Mutational series on a minibinder for the AP-1 gamma-2 GAE domain

The target is the GAE domain of AP-1 complex subunit gamma-2 from Arabidopsis thaliana.

Target sequence: AAYPSIVAFESSSLKIEFNFTKQSENPQTTDIVANFINLTPNVYTEFLFQAAVPKFLQLHLDPASSNSLPANGNIKQTMRVTNSQKGKKPIVMRMRVGYKINGKDVLEEGQINNFP

Starting binder sequence: MTLKRLVKLAKLWQKNGGELSPKDKKEFYKAVDKFGVWQVFYFDGKEYFEIEFDNKKDADKEFKKIDKKNEDNEDLWNSRAWMKTVPKGVDYN

The predicted pose of the binder on its target:
Amino acid sequence: AAYPSIVAFESSSLKIEFNFTKQSENPQTTDIVANFINLTPNVYTEFLFQAAVPKFLQLHLDPASSNSLPANGNIKQTMRVTNSQKGKKPIVMRMRVGYKINGKDVLEEGQINNFP
Amino acid sequence: MTLKRLVKLAKLWQKNGGELSPKDKKEFYKAVDKFGVWQVFYFDGKEYFEIEFDNKKDADKEFKKIDKKNEDNEDLWNSRAWMKTVPKGVDYN
Repeated sequence: AAYPSIVAFESSSLKIEFNFTKQSENPQTTDIVANFINLTPNVYTEFLFQAAVPKFLQLHLDPASSNSLPANGNIKQTMRVTNSQKGKKPIVMRMRVGYKINGKDVLEEGQINNFP
Repeated sequence: MTLKRLVKLAKLWQKNGGELSPKDKKEFYKAVDKFGVWQVFYFDGKEYFEIEFDNKKDADKEFKKIDKKNEDNEDLWNSRAWMKTVPKGVDYN
């Protein structure tokens, strides 16, 4: 069964929502669709989302649909997390996102602790 | 499997909210393994590091090496995945 979506990160520039899709065949694996929402009227180019998890978790990020995040728009990227200690320890994640606005680099970092 | 097919599957994946049939999902992952750039990304408790590889095998080897070298480091956070949004020259518009 699907979990409710969460707001994984929000700044003045960017909102990241995680939507939980249909359970994978592996009960320890959680399938996630990340929705990256551009909160500004500027296009973000060279957009890159990176994430890391503690050793009891395995994270695989799939290719995103684009590296250009339209002004006031969104793009999506799927990933999956396998939790060898499901039921004992929750999913936690560190993230880093980088992009350019008019040639200027932006780097934002966060820790995501609100997984269901 | 072609790069054009990878692009088609990625667009379908996005359109369907991150869902593909089991057959299409398997094909998608096989295409990513063939055409992707793989990244090992980790946080060692202090700062972030990233290393790119042209194939999954080399990335998996590095991932295991980092895990073993840091087996007692509870602050180690890592992943390995395709970290570039698309292969070179691909546009999903």

All structures here are computational predictions, and every outcome is calculated from the modelled interface, not measured.

The Q14R and T85P design is compared with the starting binder, which serves as the parent sequence, and its predicted binding is far worse. In the parent, Q14 in helix 1 rests against target S65, while loop residue T85 has no consistent partner. The mutant cannot be placed reliably on the target, so its contacts offer no explanation, and this design alone cannot separate the two mutations.

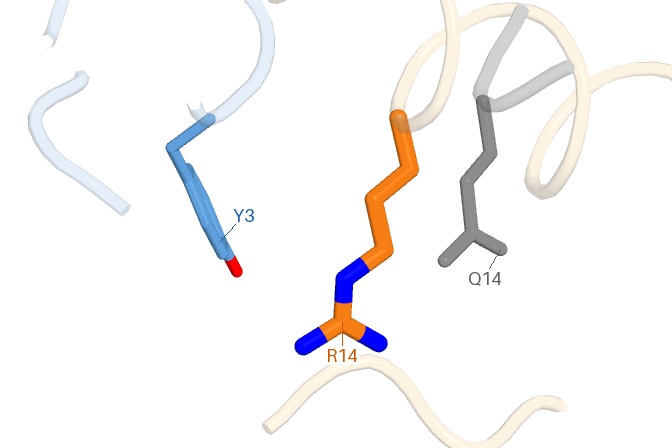
Q14R near target Y3, with the parent overlaid on the new pose, the old side chain in gray, the new one in orange and the target in blue. Only one of the repeated predictions is pictured each time, with dashes for its possible hydrogen bonds; the text follows the consensus of the predictions, so the two can differ.

The modelled complex bearing Q39Y is likely about as tight as the parent's. In strand 1, binder Q39 hydrogen-bonds to target Q50, whereas tyrosine packs against it. Binder A10 and W13 pick up contacts as M83 and Y48 give some up, so gains and losses may cancel. Q39 stays.

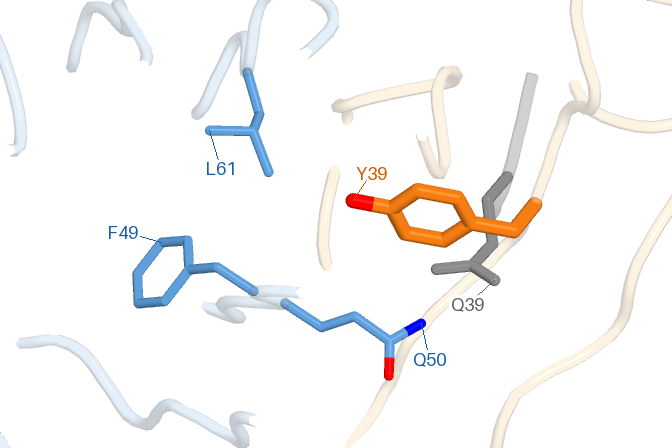
Q39Y with target F49, Q50 and L61.

The binder with W13Y and N78M is predicted to outbind the parent sequence. In helix 1, W13 only grazes target T78, while tyrosine lies against target P63 and S65 and hydrogen-bonds to the P63 backbone. A smaller ring with a hydroxyl plausibly suits this loop. Binder position 78, in strand 3, keeps its main-chain bond to target V53. The visible gain is mostly at position 13, but neither mutation is tested alone. Both enter the parent sequence.

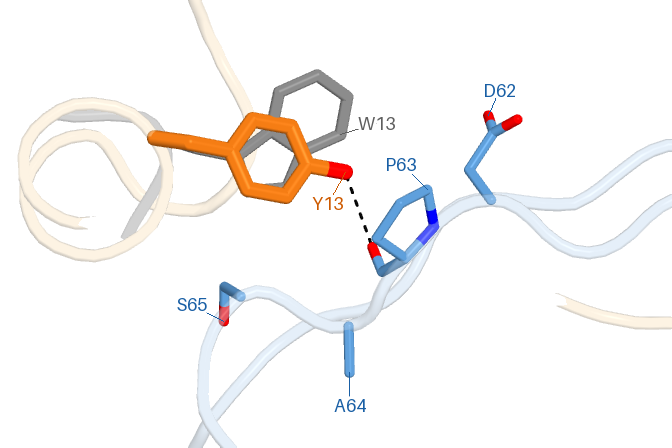
W13Y with target D62, P63, A64 and S65, the parent overlaid on the new pose.

The Y92N design is classified as neutral for predicted affinity. This binder loop residue goes from brushing target S66 and N67 to hydrogen-bonding with target S68. Meanwhile binder Y13 loses its bond to the target P63 backbone, which may offset the gain. The parent is unchanged.

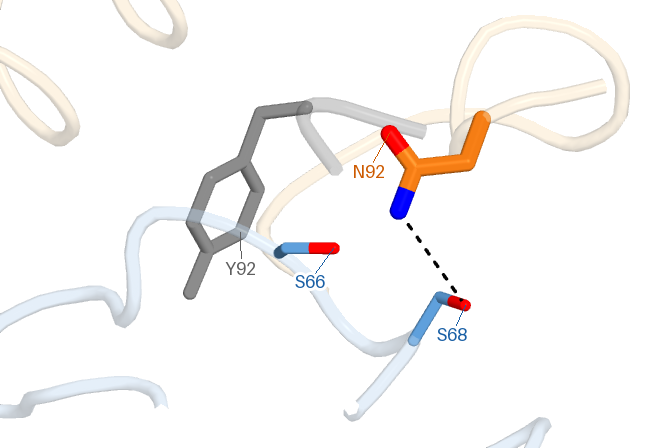
Y92N with target S66 and S68, the parent overlaid on the new pose.

After Y48F, the binder is expected to bind as before. Y48 in binder strand 2 lies against target R94 and E109, and phenylalanine keeps both contacts while also reaching target R96. The hydroxyl therefore seems dispensable, with the ring alone able to cover these long, charged side chains. The parent keeps Y48.

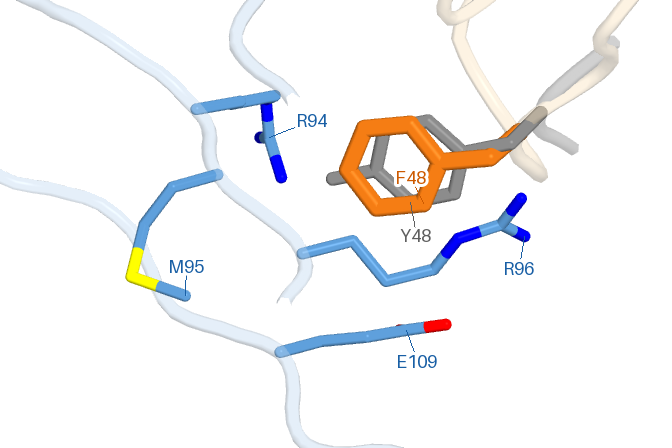
Y48F with target R94, M95, R96 and E109.

The L76Y and S79N design is predicted to bind about as well as the parent sequence. Either side chain at binder loop position 76 leans on target K55. In strand 3, asparagine preserves the contact with target L59 but lacks serine's hydrogen bond to the target A51 backbone, suggesting that this bond can be spared or compensated. Neither mutation is kept.

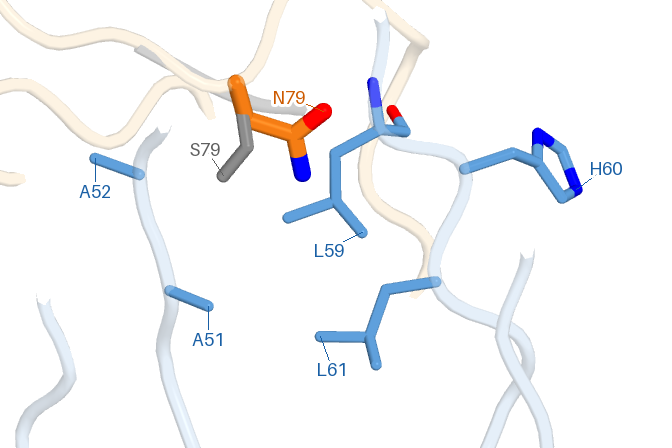
S79N with target A51, A52, L59, H60 and L61.

Set against the parent sequence, the E50D and S79W design has worse computed binding. Aspartate in binder strand 2 retains the hydrogen bond to target Q50 and the salt bridge to target R96. Binder W79 exchanges serine's hydrogen bond for packing on target A51, L59 and L61. Elsewhere, binder D67 loses its salt bridge to target K55, and binder W77 loses touch with target Q111. The bulky indole or the shorter acid may shift how the binder sits. Both are dropped.

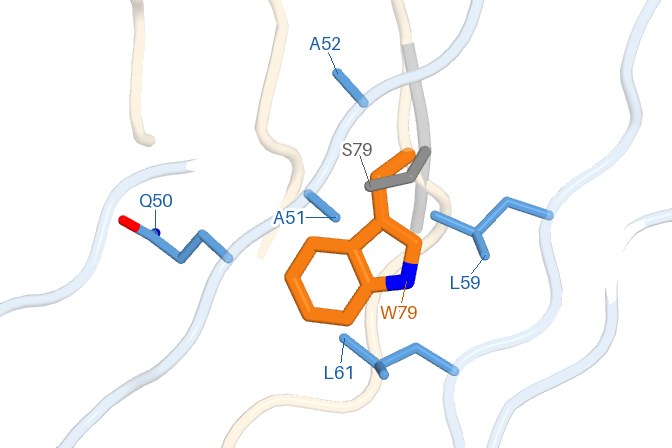
S79W with target Q50, A51, A52, L59 and L61.

With Y29R and Y48F, the modelled complex is likely no tighter or looser than the parent's. Y29 in binder helix 2 skims target D62 and P63. Arginine forms a salt bridge with D62 but also comes close to the positive charge of target R80, so attraction and repulsion may balance. Binder F48 again covers target R94, R96 and E109. The parent stands.

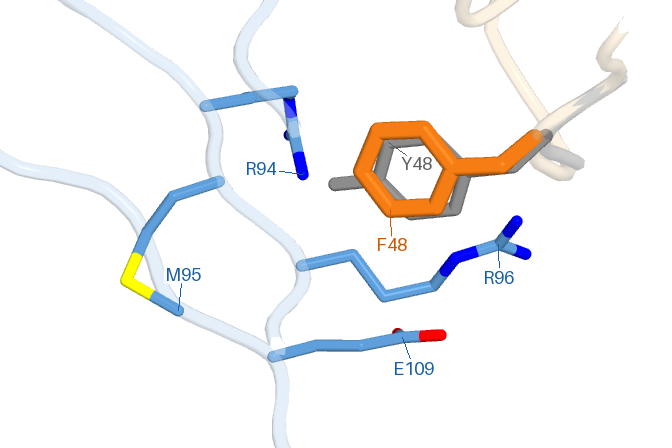
Y48F, from the design that also carries Y29R, with target R94, M95, R96 and E109.

The binder with F43Q underperforms the parent sequence in predicted binding. F43 in binder strand 1 packs against target R94, and glutamine keeps that contact and adds a hydrogen bond. However, binder L76 parts from target K55, and binder W77 from target Q111. A flat ring probably supports the arginine better than a flexible amide, whose hydrogen bond must compete with water. F43 is retained.

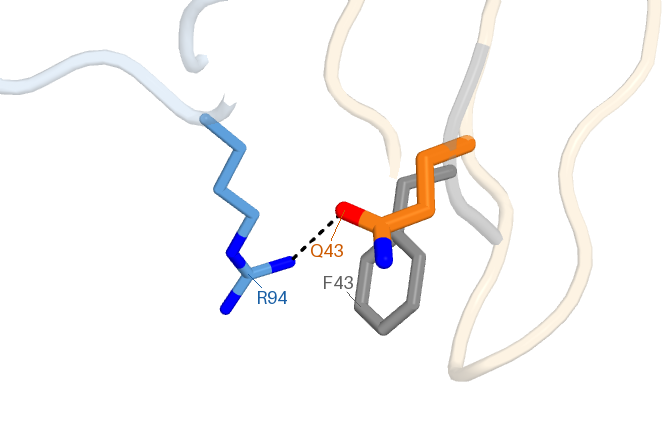
F43Q beside target R94.

The prediction classes G17T with Y48N as probably affinity-reducing. Binder loop position 17 stays at the fringe of target S65 and K76 with either residue. At binder position 48, asparagine hardly reaches target R94 and E109, on which tyrosine rested, and the salt bridge from binder D67 to target K55 also disappears. Loss of the ring is a plausible cause, although replacing a loop glycine could have its own cost. Neither is carried forward.

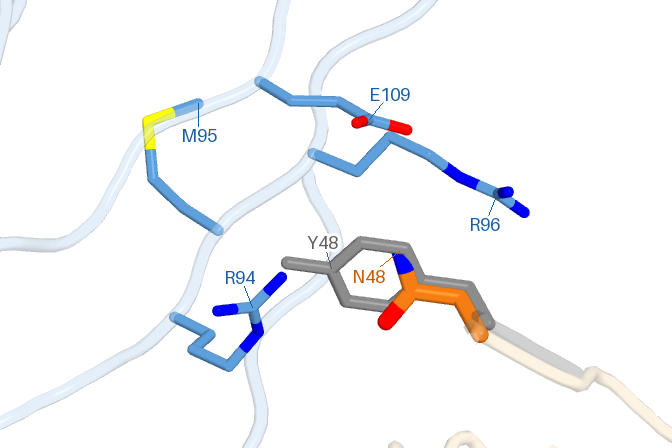
Y48N with target R94, M95, R96 and E109.

After E71D, predicted binding stays about where it was. Binder loop residue E71 makes only glancing contact with target K55, while D71 forms a backbone hydrogen bond with it. Binder L76 stops packing against the same lysine, so one contact may simply replace another. The parent keeps E71.

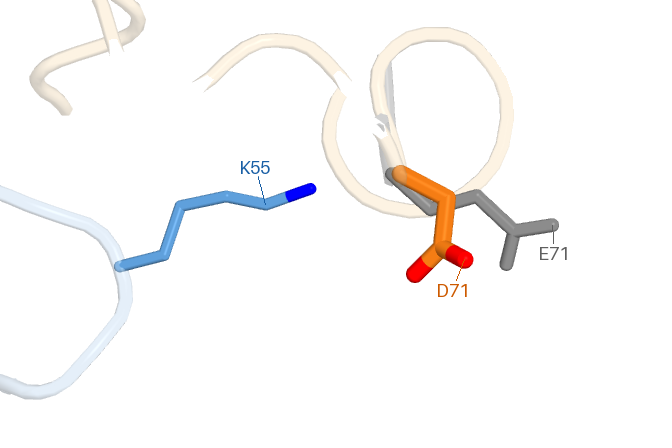
E71D beside target K55.

The Y48W design is expected to bind about as avidly as the parent sequence. Tryptophan stays on target R94 and trades target E109 for A52. Together with Y48F, this suggests that binder position 48 accepts various aromatic rings and gains nothing from a larger one. The mutation is set aside.

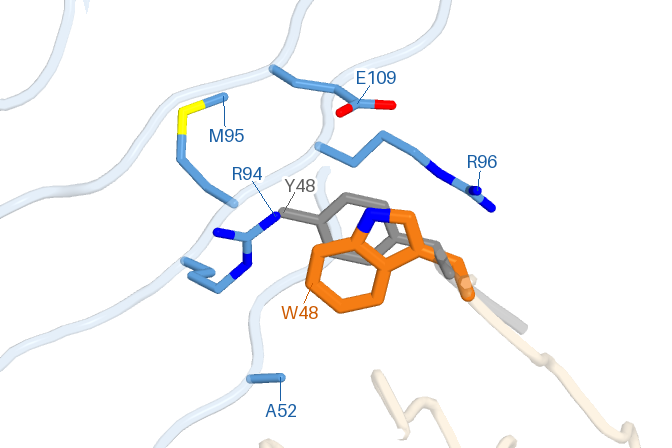
Y48W with target A52, R94, M95, R96 and E109.

The T85P design is compared with the parent sequence, and its computed binding is better. Both threonine and proline in this binder loop touch target P63, and nothing changes elsewhere, so the contacts do not explain the gain. Proline restricts the backbone and may steady the loop in its bound shape. The result also suggests that the earlier large loss came from Q14R or from the pairing, though the parent then was different. T85P joins the parent sequence.

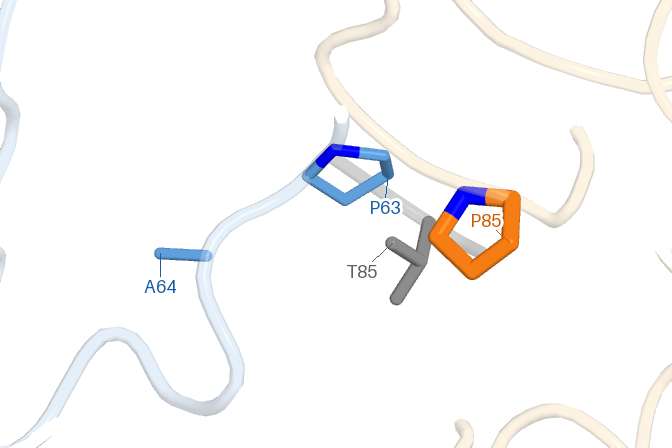
T85P with target P63 and A64.

The modelled complex bearing Q39N and K84V is probably looser than the parent's. Asparagine is one methylene shorter than glutamine and no longer hydrogen-bonds to target Q50. Since tyrosine was tolerated at binder position 39, reaching Q50 may matter more than the bond itself. Binder position 84 in strand 3 has no stable partner either way, but its neighbour P85 loses contact with target P63, so K84V may contribute. Both are discarded.

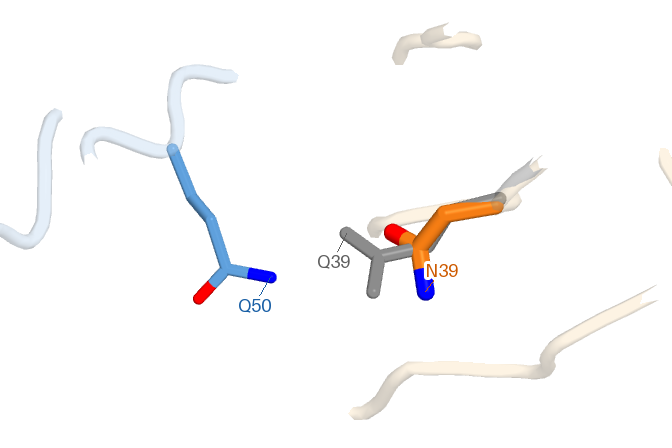
Q39N beside target Q50.

The binder with N70F and W82P is predicted to outbind the parent sequence. Position 70 in helix 3 keeps its backbone hydrogen bond to target K55. In strand 3, proline still touches target P63 but gives up tryptophan's contact with target D62 and the main-chain bond to target L61. Binder S79 and R80 also let go of target L59, while binder Y29 and V32 close onto target P63, and binder Y48 shifts from target R96 to R94. Removing the large indole may let helix 2 settle against the target loop, but the credit cannot be divided between the mutations. Both pass into the parent sequence.

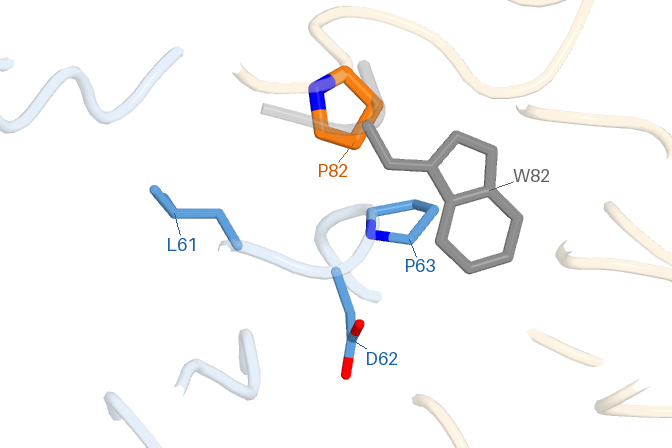
W82P with target L61, D62 and P63.

The Y48R and E50S design is classified as reducing predicted affinity. Binder Y48 packs against and hydrogen-bonds to target R94 in this parent. Arginine gains a salt bridge to target E109 but puts a positive charge beside R94. Binder S50 still bonds to target Q50 but cannot form the salt bridge to target R96. Both mutations make strand 2 more positive opposite two target arginines, a likely reason for the loss. The parent is unchanged.

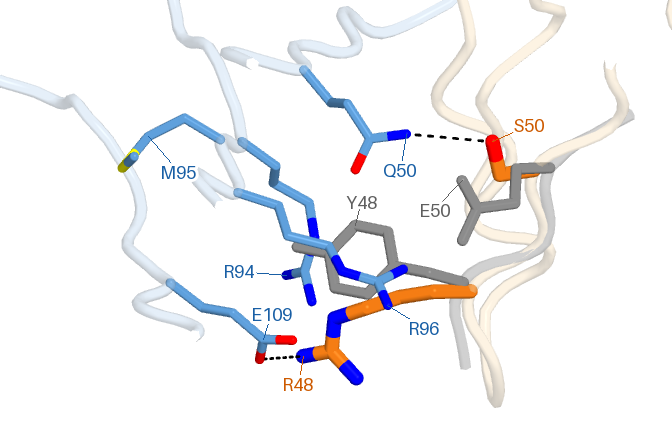
Y48R and E50S with target Q50, R94, M95, R96 and E109.

After F43D and M78I, the binder is expected to bind slightly more loosely. Aspartate replaces ring packing on target R94 with a salt bridge, and binder Y48 moves from target R94 and E109 to R96. Binder I78 preserves the main-chain bond to target V53. As with F43Q, losing the ring appears costly, though the complementary charge may recover part of the cost. Neither mutation is kept.

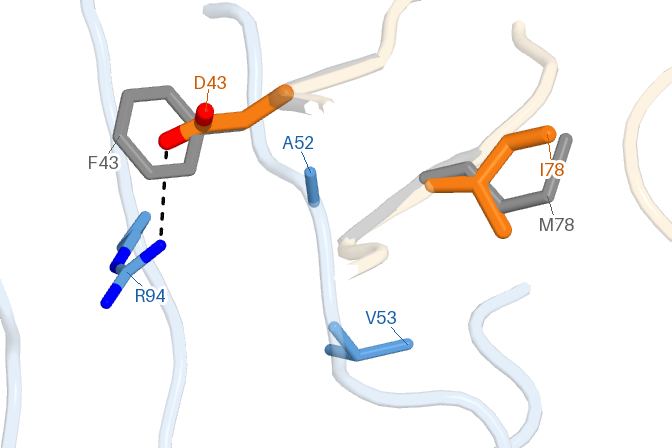
M78I and F43D with target A52, V53 and R94.

The F70Y and M78I design is predicted to bind about as well as the parent sequence. Binder positions 70 and 78 keep their hydrogen bonds to target K55 and V53, respectively. Both are backbone bonds, which may explain why exchanging similar side chains has little effect. The parent stands.

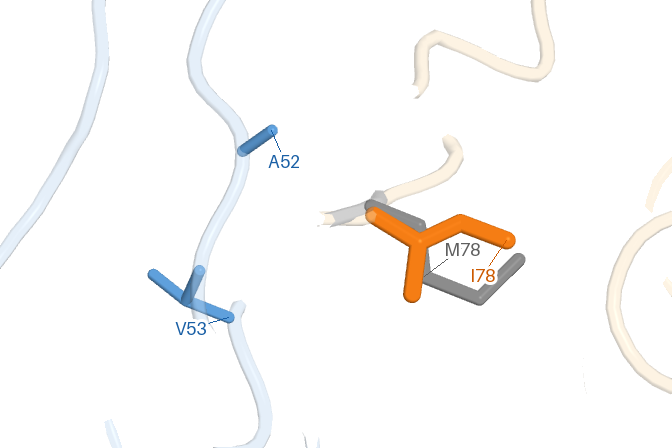
M78I with target A52 and V53.

The best design of the series carries W13Y, N70F, N78M, W82P and T85P. Its predicted binding is far better than that of the starting binder, and its interface is modelled with confidence.

Final binder sequence: MTLKRLVKLAKLYQKNGGELSPKDKKEFYKAVDKFGVWQVFYFDGKEYFEIEFDNKKDADKEFKKIDKKFEDNEDLWMSRAPMKPVPKGVDYN

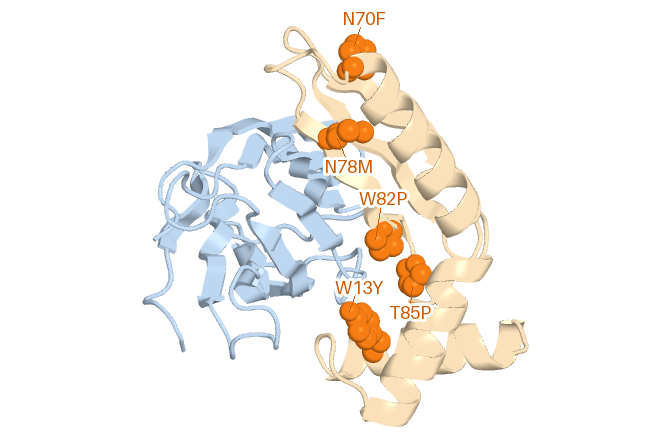
The final complex, with the target in pale blue, the binder in pale orange and the side chains that differ from the start as orange spheres.

The predictions favor a binder that lays aromatic rings over the target's strands. Binder F41 covers target Q50, A51, A52 and R96, and binder W77 spans target A52 to P54, V92 to R94 and Q111, although neither is tested by mutation. Opposite target R94, the preference is for phenylalanine at binder position 43 and for tyrosine, phenylalanine or tryptophan at 48. Beside these rings, the favored designs have a side chain at 39 long enough to reach target Q50, and glutamate at 50 to engage target Q50 and R96.

Around the target's P63 loop, the predictions favor proline at binder position 85 and, on the evidence of paired mutations, tyrosine at 13 and proline at 82, with binder Y29 and V32 packed alongside. Binder Q14 meets target S65 and S66 and is best left in place. Binder positions 70 and 78 hold target K55 and V53 through backbone bonds, accepting phenylalanine or tyrosine at 70 and methionine or isoleucine at 78.

The predictions disfavor polar replacements for binder F43 and added positive charge facing target R94 and R96. Arginine at binder position 14, short side chains at 39, 48 or 50, and tryptophan at 79 are also suspect, though each appears only alongside another mutation. An added hydrogen bond or salt bridge is not enough to improve predicted binding when it costs an aromatic contact or brings like charges together.